A binder for this site on YgaC, an uncharacterized protein of Escherichia coli O6:H1, had to cover aromatic and aliphatic side chains, carried mostly on loops, while accommodating the polar backbone between them. All structures and binding effects were predicted computationally, and none was measured.

Target sequence: MYLRPDEVARVLEKVGFTVDVVTQKAYGYRRGENYVYVNREARMGRTALVIHPTLKERSSTLAEPASDIKTCDHYQQFPLYLAGERHEHYGIPHGFSSRVALERYLNGLFGEAS

Starting 87-residue minibinder: SSLFRELAREVRGVMSEREFRKLIRFLVMNYKAQKGLDPGFSEEEFKEVIVEVLKRRGYAKLLSGDYRDIVERIMRLALEIVREQEQ

In silico complex, binder last:
């Protein structure tokens, strides 16, 4: 049982991220130079957190991703995924089963808020 | 770099220097991410990314005949920065 998108957003706010954009498919959250998306389409939460692809290696030491990539045209702060004819922004999706687990992950990946 | 300043000046009618710096930073990160997925990610593929990013951000005017070799030169600038960051 995964945290839902809005629950993920609350934890992001707790650890110091602030909402940057709200779209039908995504919340964009920023803390300093760090940016993440909340996947609003993740009804059951398995892919509710989406991190920047350049963080993949560091992130993998902290948690197993839900899949290799998650594409969405609304992730405009993230790189474009160019594979053949497909041109969508993308990140690495994650799901977490508790607020404590998610908070620990975020602190591990981005450092603790001051 | 002199290429950054030259290009920033040339595109001033389309975007500010701050907007241009943000574009270049985005492209540098996009290249690194794509290269991480596929080591064979080529310069030609990177030019396709640059064109698409310009279109999506409302800078398609830069793709007109009024701007000489702009995609190639933006790519060269981004790759210069990638090389500097690898040292």

The binder's second helix lay along target residues Gln77 to Tyr81, and its third helix covered target Leu80 and Leu82. Each design was made from, and compared with, the best so far, termed the incumbent. Throughout, substituted residues are the binder's and their contact partners are the target's.

Design 1 changed Phe26 to His in the second helix, where the phenyl ring had rested on Gln77, Phe78 and Pro79. Predicted binding was far weaker. No reliable pose emerged, possibly because nonpolar contact was lost without compensation.

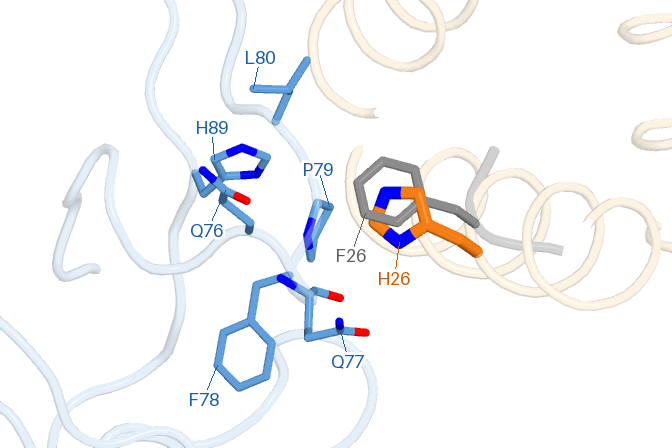
Phe26 to His near target Gln77, Phe78 and Pro79, with the old side chain gray, the new one orange and target residues blue. Here and below, any dashes link polar atoms that lie close in one sampled model; the description keeps to bonds found in a majority of the models.

Design 2 combined Phe26 to His with Asn30 to Ser, one turn along, where Asn30 had touched Pro79 and hydrogen-bonded to the Leu80 backbone. Slightly superior by the score, it became the incumbent. His26 contacted Gln77 and Phe78 and bonded to the Gln77 backbone, while Ser30 only grazed Pro79. The smaller serine may have let the histidine settle against the loop.

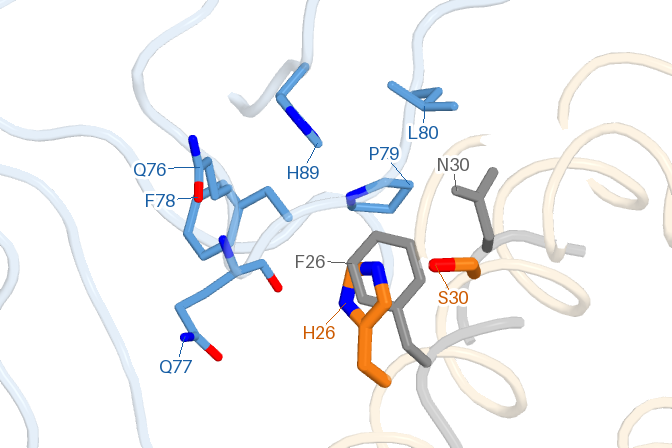
Phe26 to His and Asn30 to Ser beside target Gln77 to Leu80.

Design 3 changed Lys22 to Arg, near the like-charged target Arg30, and Ser30 to Asn, at the edge of Pro79. The pair was predicted to weaken binding greatly. Arg22 remained near Arg30, and Asn30 regained its Leu80 bond. Together with design 1, this suggested that binder His26 and Asn30 were poorly compatible.

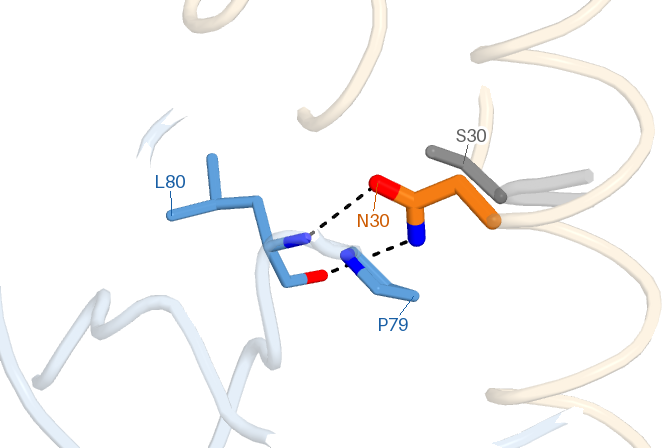
Ser30 to Asn with target Pro79 and Leu80.

In design 4, Lys22 to Glu reversed the charge near target Arg30, and Leu37 to Trp enlarged a side chain lying against Tyr81 and Tyr90. The result was far inferior by the score. The binder could not be placed with confidence; the indole may have been too bulky, although neither substitution was isolated.

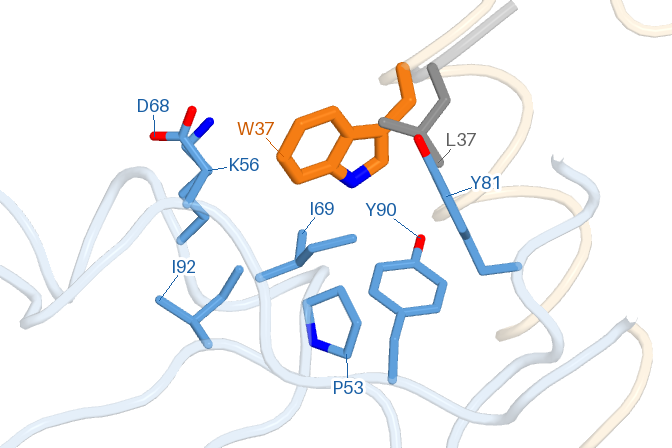
Leu37 to Trp among target Ile69, Tyr81 and Tyr90.

Design 5 paired Lys32 to Ile, at a marginal contact with Thr54, with Leu37 to Phe, at the two target tyrosines. This was expected to hurt severely. Again no dependable pose was found, casting suspicion on aromatic residues at position 37.

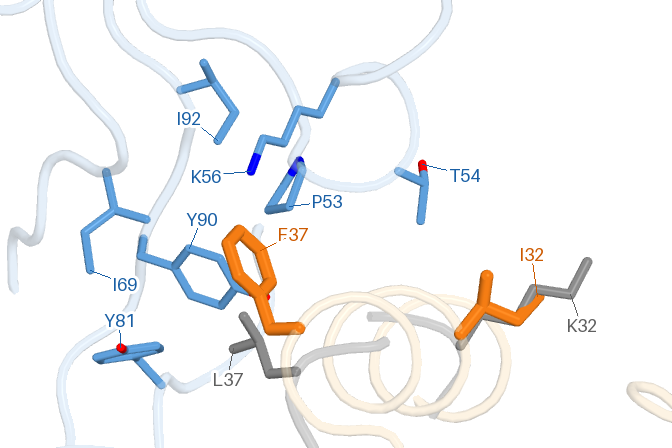
Leu37 to Phe and Lys32 to Ile with target Thr54, Tyr81 and Tyr90.

Design 6 introduced Lys22 to Tyr, His26 to Asp and Met29 to Gln. The lysine had neighbored Arg30, the histidine had engaged Gln77 and Phe78, and the methionine had touched Thr54. Predicted binding was essentially unchanged, and the incumbent stayed. In a shifted pose, Tyr22 and Asp26 made little contact, but Gln29 bonded to His52 and the Gln77 backbone, perhaps substituting for the histidine.

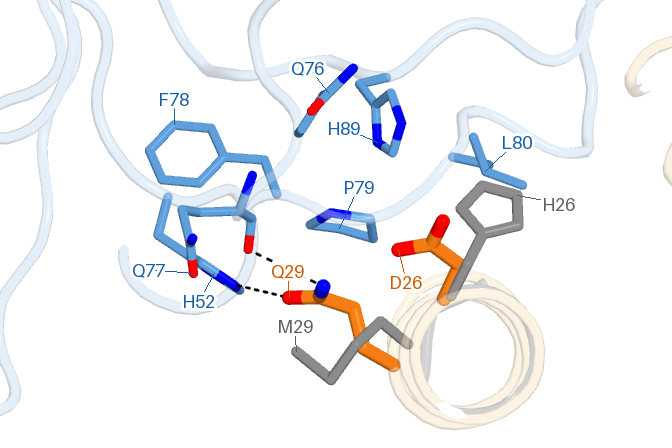
Met29 to Gln and His26 to Asp near target His52, Gln77 and Phe78, with the old binder laid onto the new pose.

Design 7 changed only Leu37 to Lys, at the contact with Tyr81 and Tyr90. It was predicted to destabilize the complex. Lysine retained Tyr81 but lost Tyr90, so poorer coverage of the aromatic patch was a likely cause.

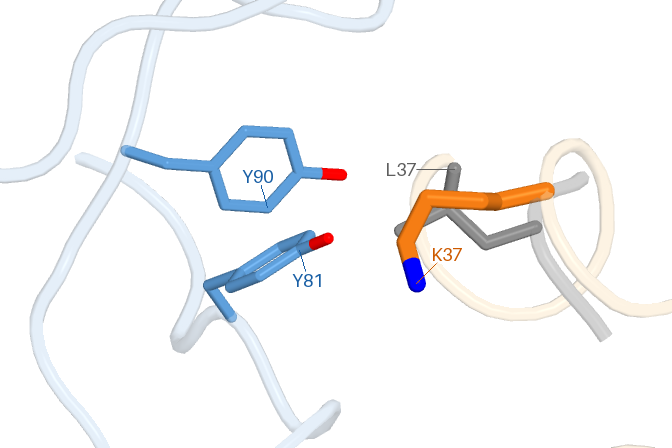
Leu37 to Lys beside target Tyr81 and Tyr90.

Design 8 isolated Lys32 to Ile, where lysine had scarcely reached Thr54. The substitution was neutral by the score and was not kept. Isoleucine settled against Thr54 without evident benefit, which implicated Phe37 in the outcome of design 5.

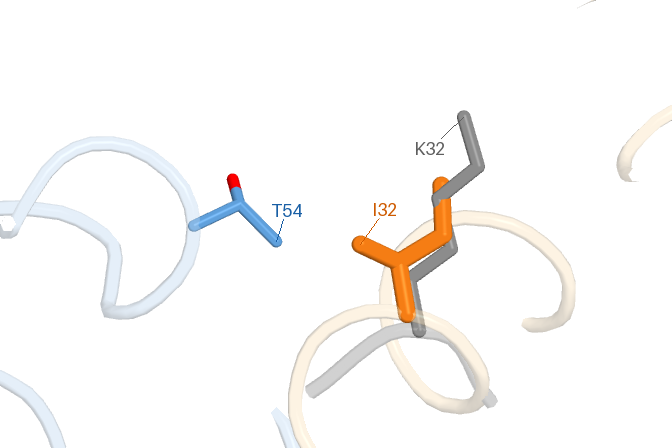
Lys32 to Ile beside target Thr54.

Design 9 joined Lys22 to Arg, near target Arg30, with Gln34 to Leu; the glutamine had bonded to the Leu80 backbone and touched Leu82. Predicted binding was stronger, and both were carried forward. Arg22 still faced a like charge, whereas Leu34 lay against Tyr81 and Tyr90, taking over the latter from binder Leu37. This nonpolar contact plausibly helped, although the two contributions were not separated.

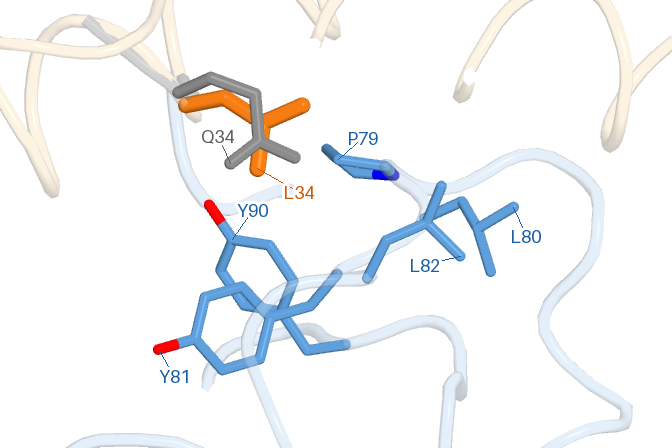
Gln34 to Leu among target Leu80, Tyr81, Leu82 and Tyr90.

Design 10 changed Met29 to Leu, where methionine had contacted Thr54. It was predicted to stabilize the complex and became the incumbent. Leucine reached both His52 and Thr54, suggesting that its branched, less flexible side chain fitted this surface better.

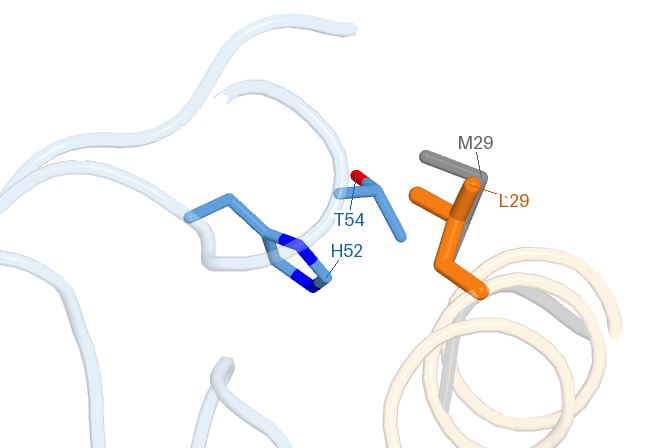
Met29 to Leu with target His52 and Thr54.

Design 11 comprised Leu34 to Asn, Leu37 to Arg and, in the third helix, Glu48 to Lys. Leu34 had covered both tyrosines and Leu37 only Tyr81, while Glu48 had brushed Leu82. The set was predicted to strengthen binding and was adopted. Asn34 touched Tyr81 and hydrogen-bonded to Tyr90 and the Leu80 backbone, Arg37 lay across Ile69 and both tyrosines, and binder Asp38 gained a bond to Tyr81. Lys48 remained peripheral. The polar network may have helped, but no single substitution could be credited.

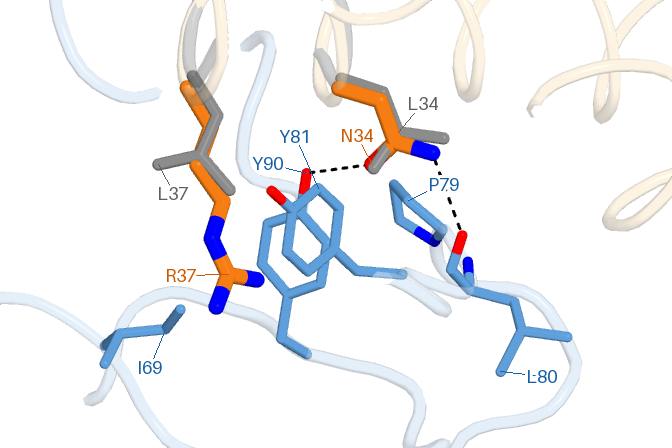
Leu34 to Asn and Leu37 to Arg among target Ile69, Leu80, Tyr81 and Tyr90.

Design 12 changed Asn34 to Leu and Arg37 to Leu, replacing the residues that engaged Leu80, Ile69 and the tyrosines. It was about level by the score and was not adopted. Leu34 again covered both tyrosines, and Leu37 only Tyr81. Because only Lys48 distinguished this design from design 10, that residue may have contributed to the preceding gain, though its contacts did not explain how.

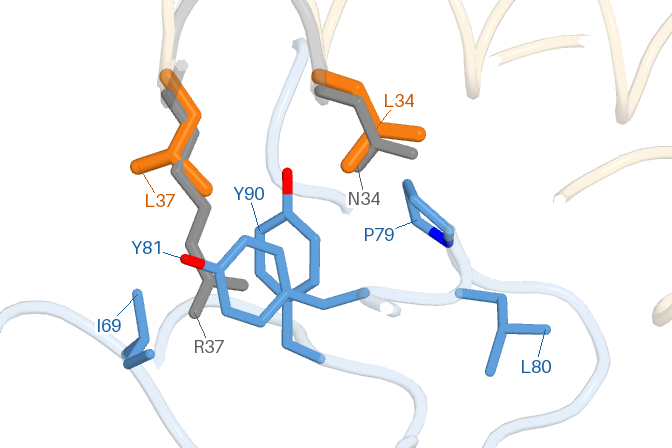
Asn34 to Leu and Arg37 to Leu with target Ile69, Leu80, Tyr81 and Tyr90.

Design 13 combined Arg37 to Leu, at Ile69 and the tyrosines, with Ser42 to Thr and Glu43 to Arg, both off the interface. Predicted binding hardly moved, and the incumbent stood. Leu37 held both tyrosines, apparently an adequate replacement, and the other two positions stayed out of contact.

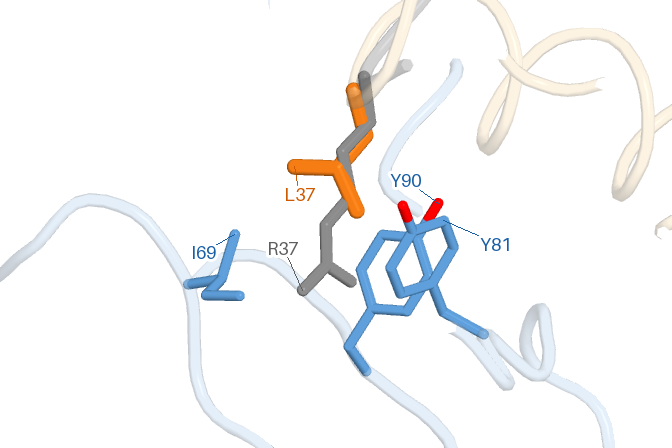
Arg37 to Leu near target Ile69, Tyr81 and Tyr90.

Design 14 made His26 to Val, Asn34 to Lys and Arg37 to Phe, altering the partners of the Gln77 backbone, the Leu80 backbone and the tyrosine patch. Predicted binding was much weaker. The pose shifted: Val26 touched Gln77 and Phe78 without a hydrogen bond, Lys34 moved to Leu82, and Phe37 to Ala83. Losing several anchors together was the probable cause.

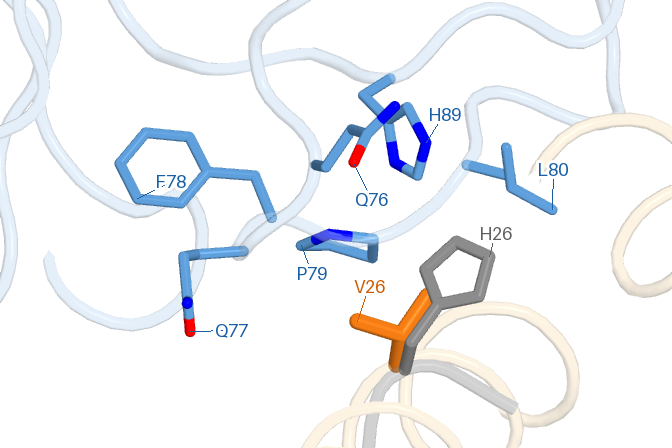
His26 to Val near target Gln77 and Phe78, with the old binder laid onto the new pose.

Design 15 coupled Asn34 to Leu, at the bonds to Leu80 and Tyr90, with Arg76 to Glu, a noncontacting position in the fifth helix. It was inferior by the score. Leu34 contacted Pro79 and both tyrosines, but target Tyr81 lost its packing with Arg37 and its bond to Asp38. Leu34 may therefore suit a neighboring Leu37 better than Arg37, although an effect of Glu76 was not excluded.

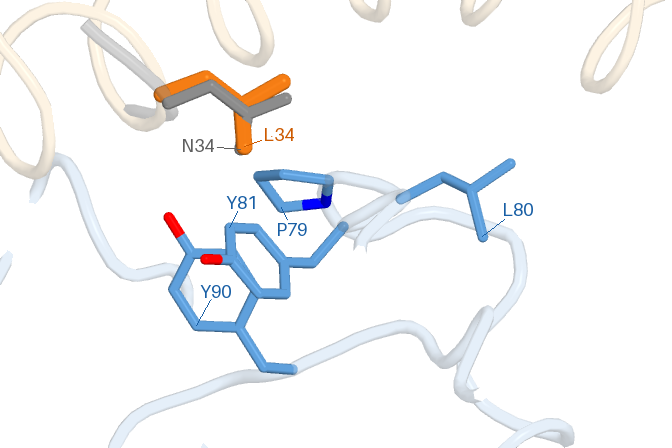
Asn34 to Leu among target Pro79, Leu80, Tyr81 and Tyr90.

Design 16 changed Arg22 to Gln, Arg37 to Phe and Asp38 to Asn. Arg22 had leaned on Arg30, Arg37 had spanned Ile69 and the tyrosines, and Asp38 had bonded to Tyr81. The combination was predicted to destabilize the complex substantially. Gln22 and Asn38 made no lasting contact, and Phe37 reached Ile69 and Tyr81 but not Tyr90. This again suggested a poor fit for a ring at 37, without isolating it.

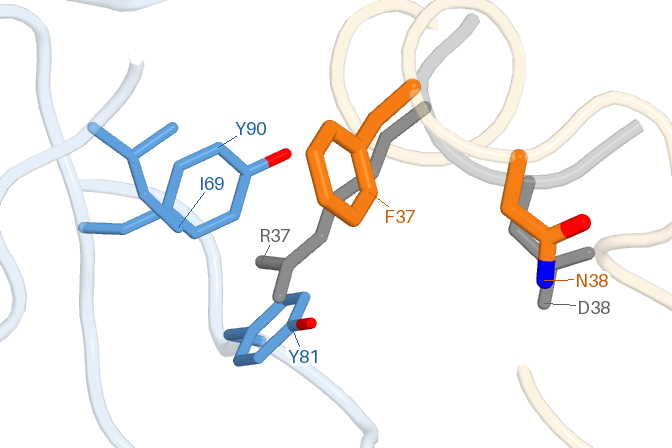
Arg37 to Phe and Asp38 to Asn with target Ile69, Tyr81 and Tyr90.

Design 17 paired Arg5 to Glu, off the interface in the first helix, with Arg37 to Leu at Ile69 and the tyrosines. It was expected neither to help nor to hurt and was set aside. Glu5 made no persistent contact, and Leu37 covered both tyrosines, which again seemed sufficient.

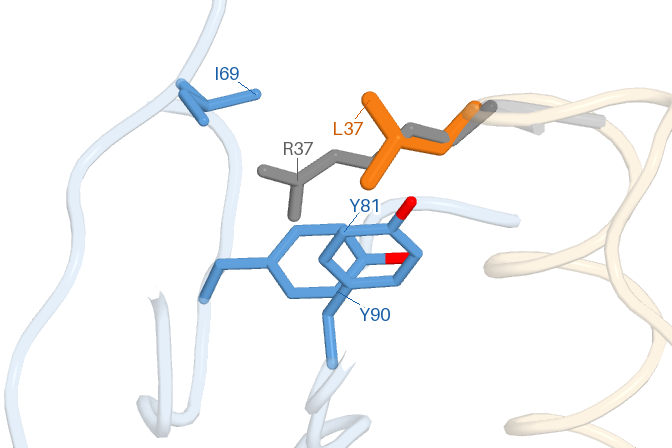
Arg37 to Leu beside target Ile69, Tyr81 and Tyr90.

Design 18 changed Ile81 to Val in the binder's fifth helix, away from the target. Predicted binding was similar, and the incumbent remained. Valine likewise made no contact, presumably explaining the indifference.

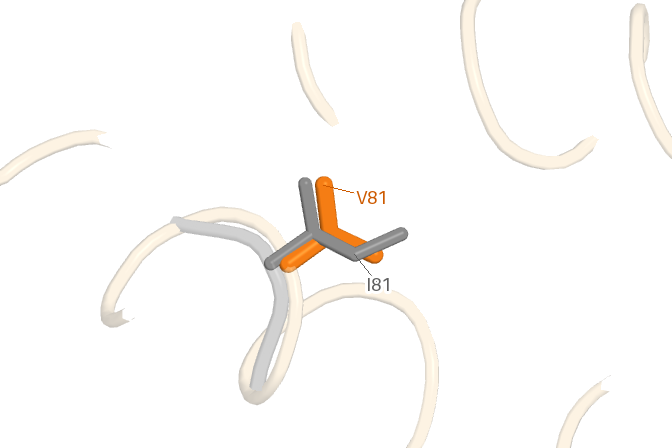
Ile81 to Val, with no target residue close enough to be drawn.

Design 11 was the best overall and was far superior to the start by the score, with a confidently modelled interface. Its substituted residues were Arg22, His26, Leu29, Ser30, Asn34, Arg37 and Lys48.

Final sequence: SSLFRELAREVRGVMSEREFRRLIRHLVLSYKANKGRDPGFSEEEFKKVIVEVLKRRGYAKLLSGDYRDIVERIMRLALEIVREQEQ

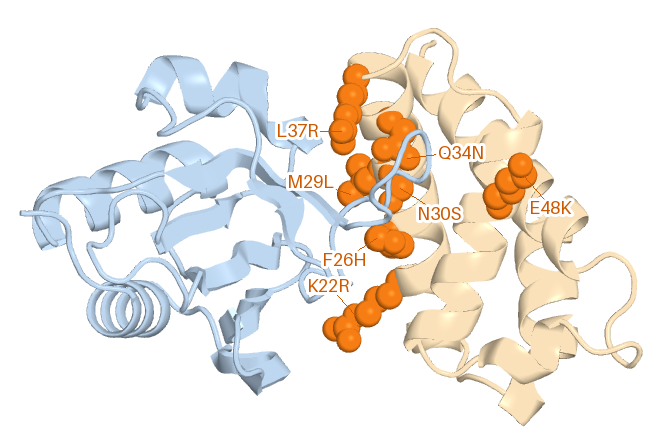
The final complex, with the target pale blue, the binder pale orange and side chains differing from the start as orange spheres.

The predictions favored a second helix that combined packing with hydrogen bonds to the target's loop backbone. Binder His26 suited target Gln77 and Phe78 when accompanied by the small Ser30, and Leu29 suited target His52 and Thr54. Binder positions 34 and 37 did best when they jointly covered target Tyr81 and Tyr90, as Asn34 with Arg37 or Leu37, or as two leucines. Binder Arg22 and Lys48 accompanied gains for unclear reasons. Binder Arg25, Ala33 and Arg56, never varied, supplied a salt bridge to target Glu33, packing on Pro53 and Pro79, and bonds to His87 and His89, respectively. The predictions disfavored His26 with Asn30, lysine at 37 and, although always tested alongside other substitutions, aromatic residues at 37.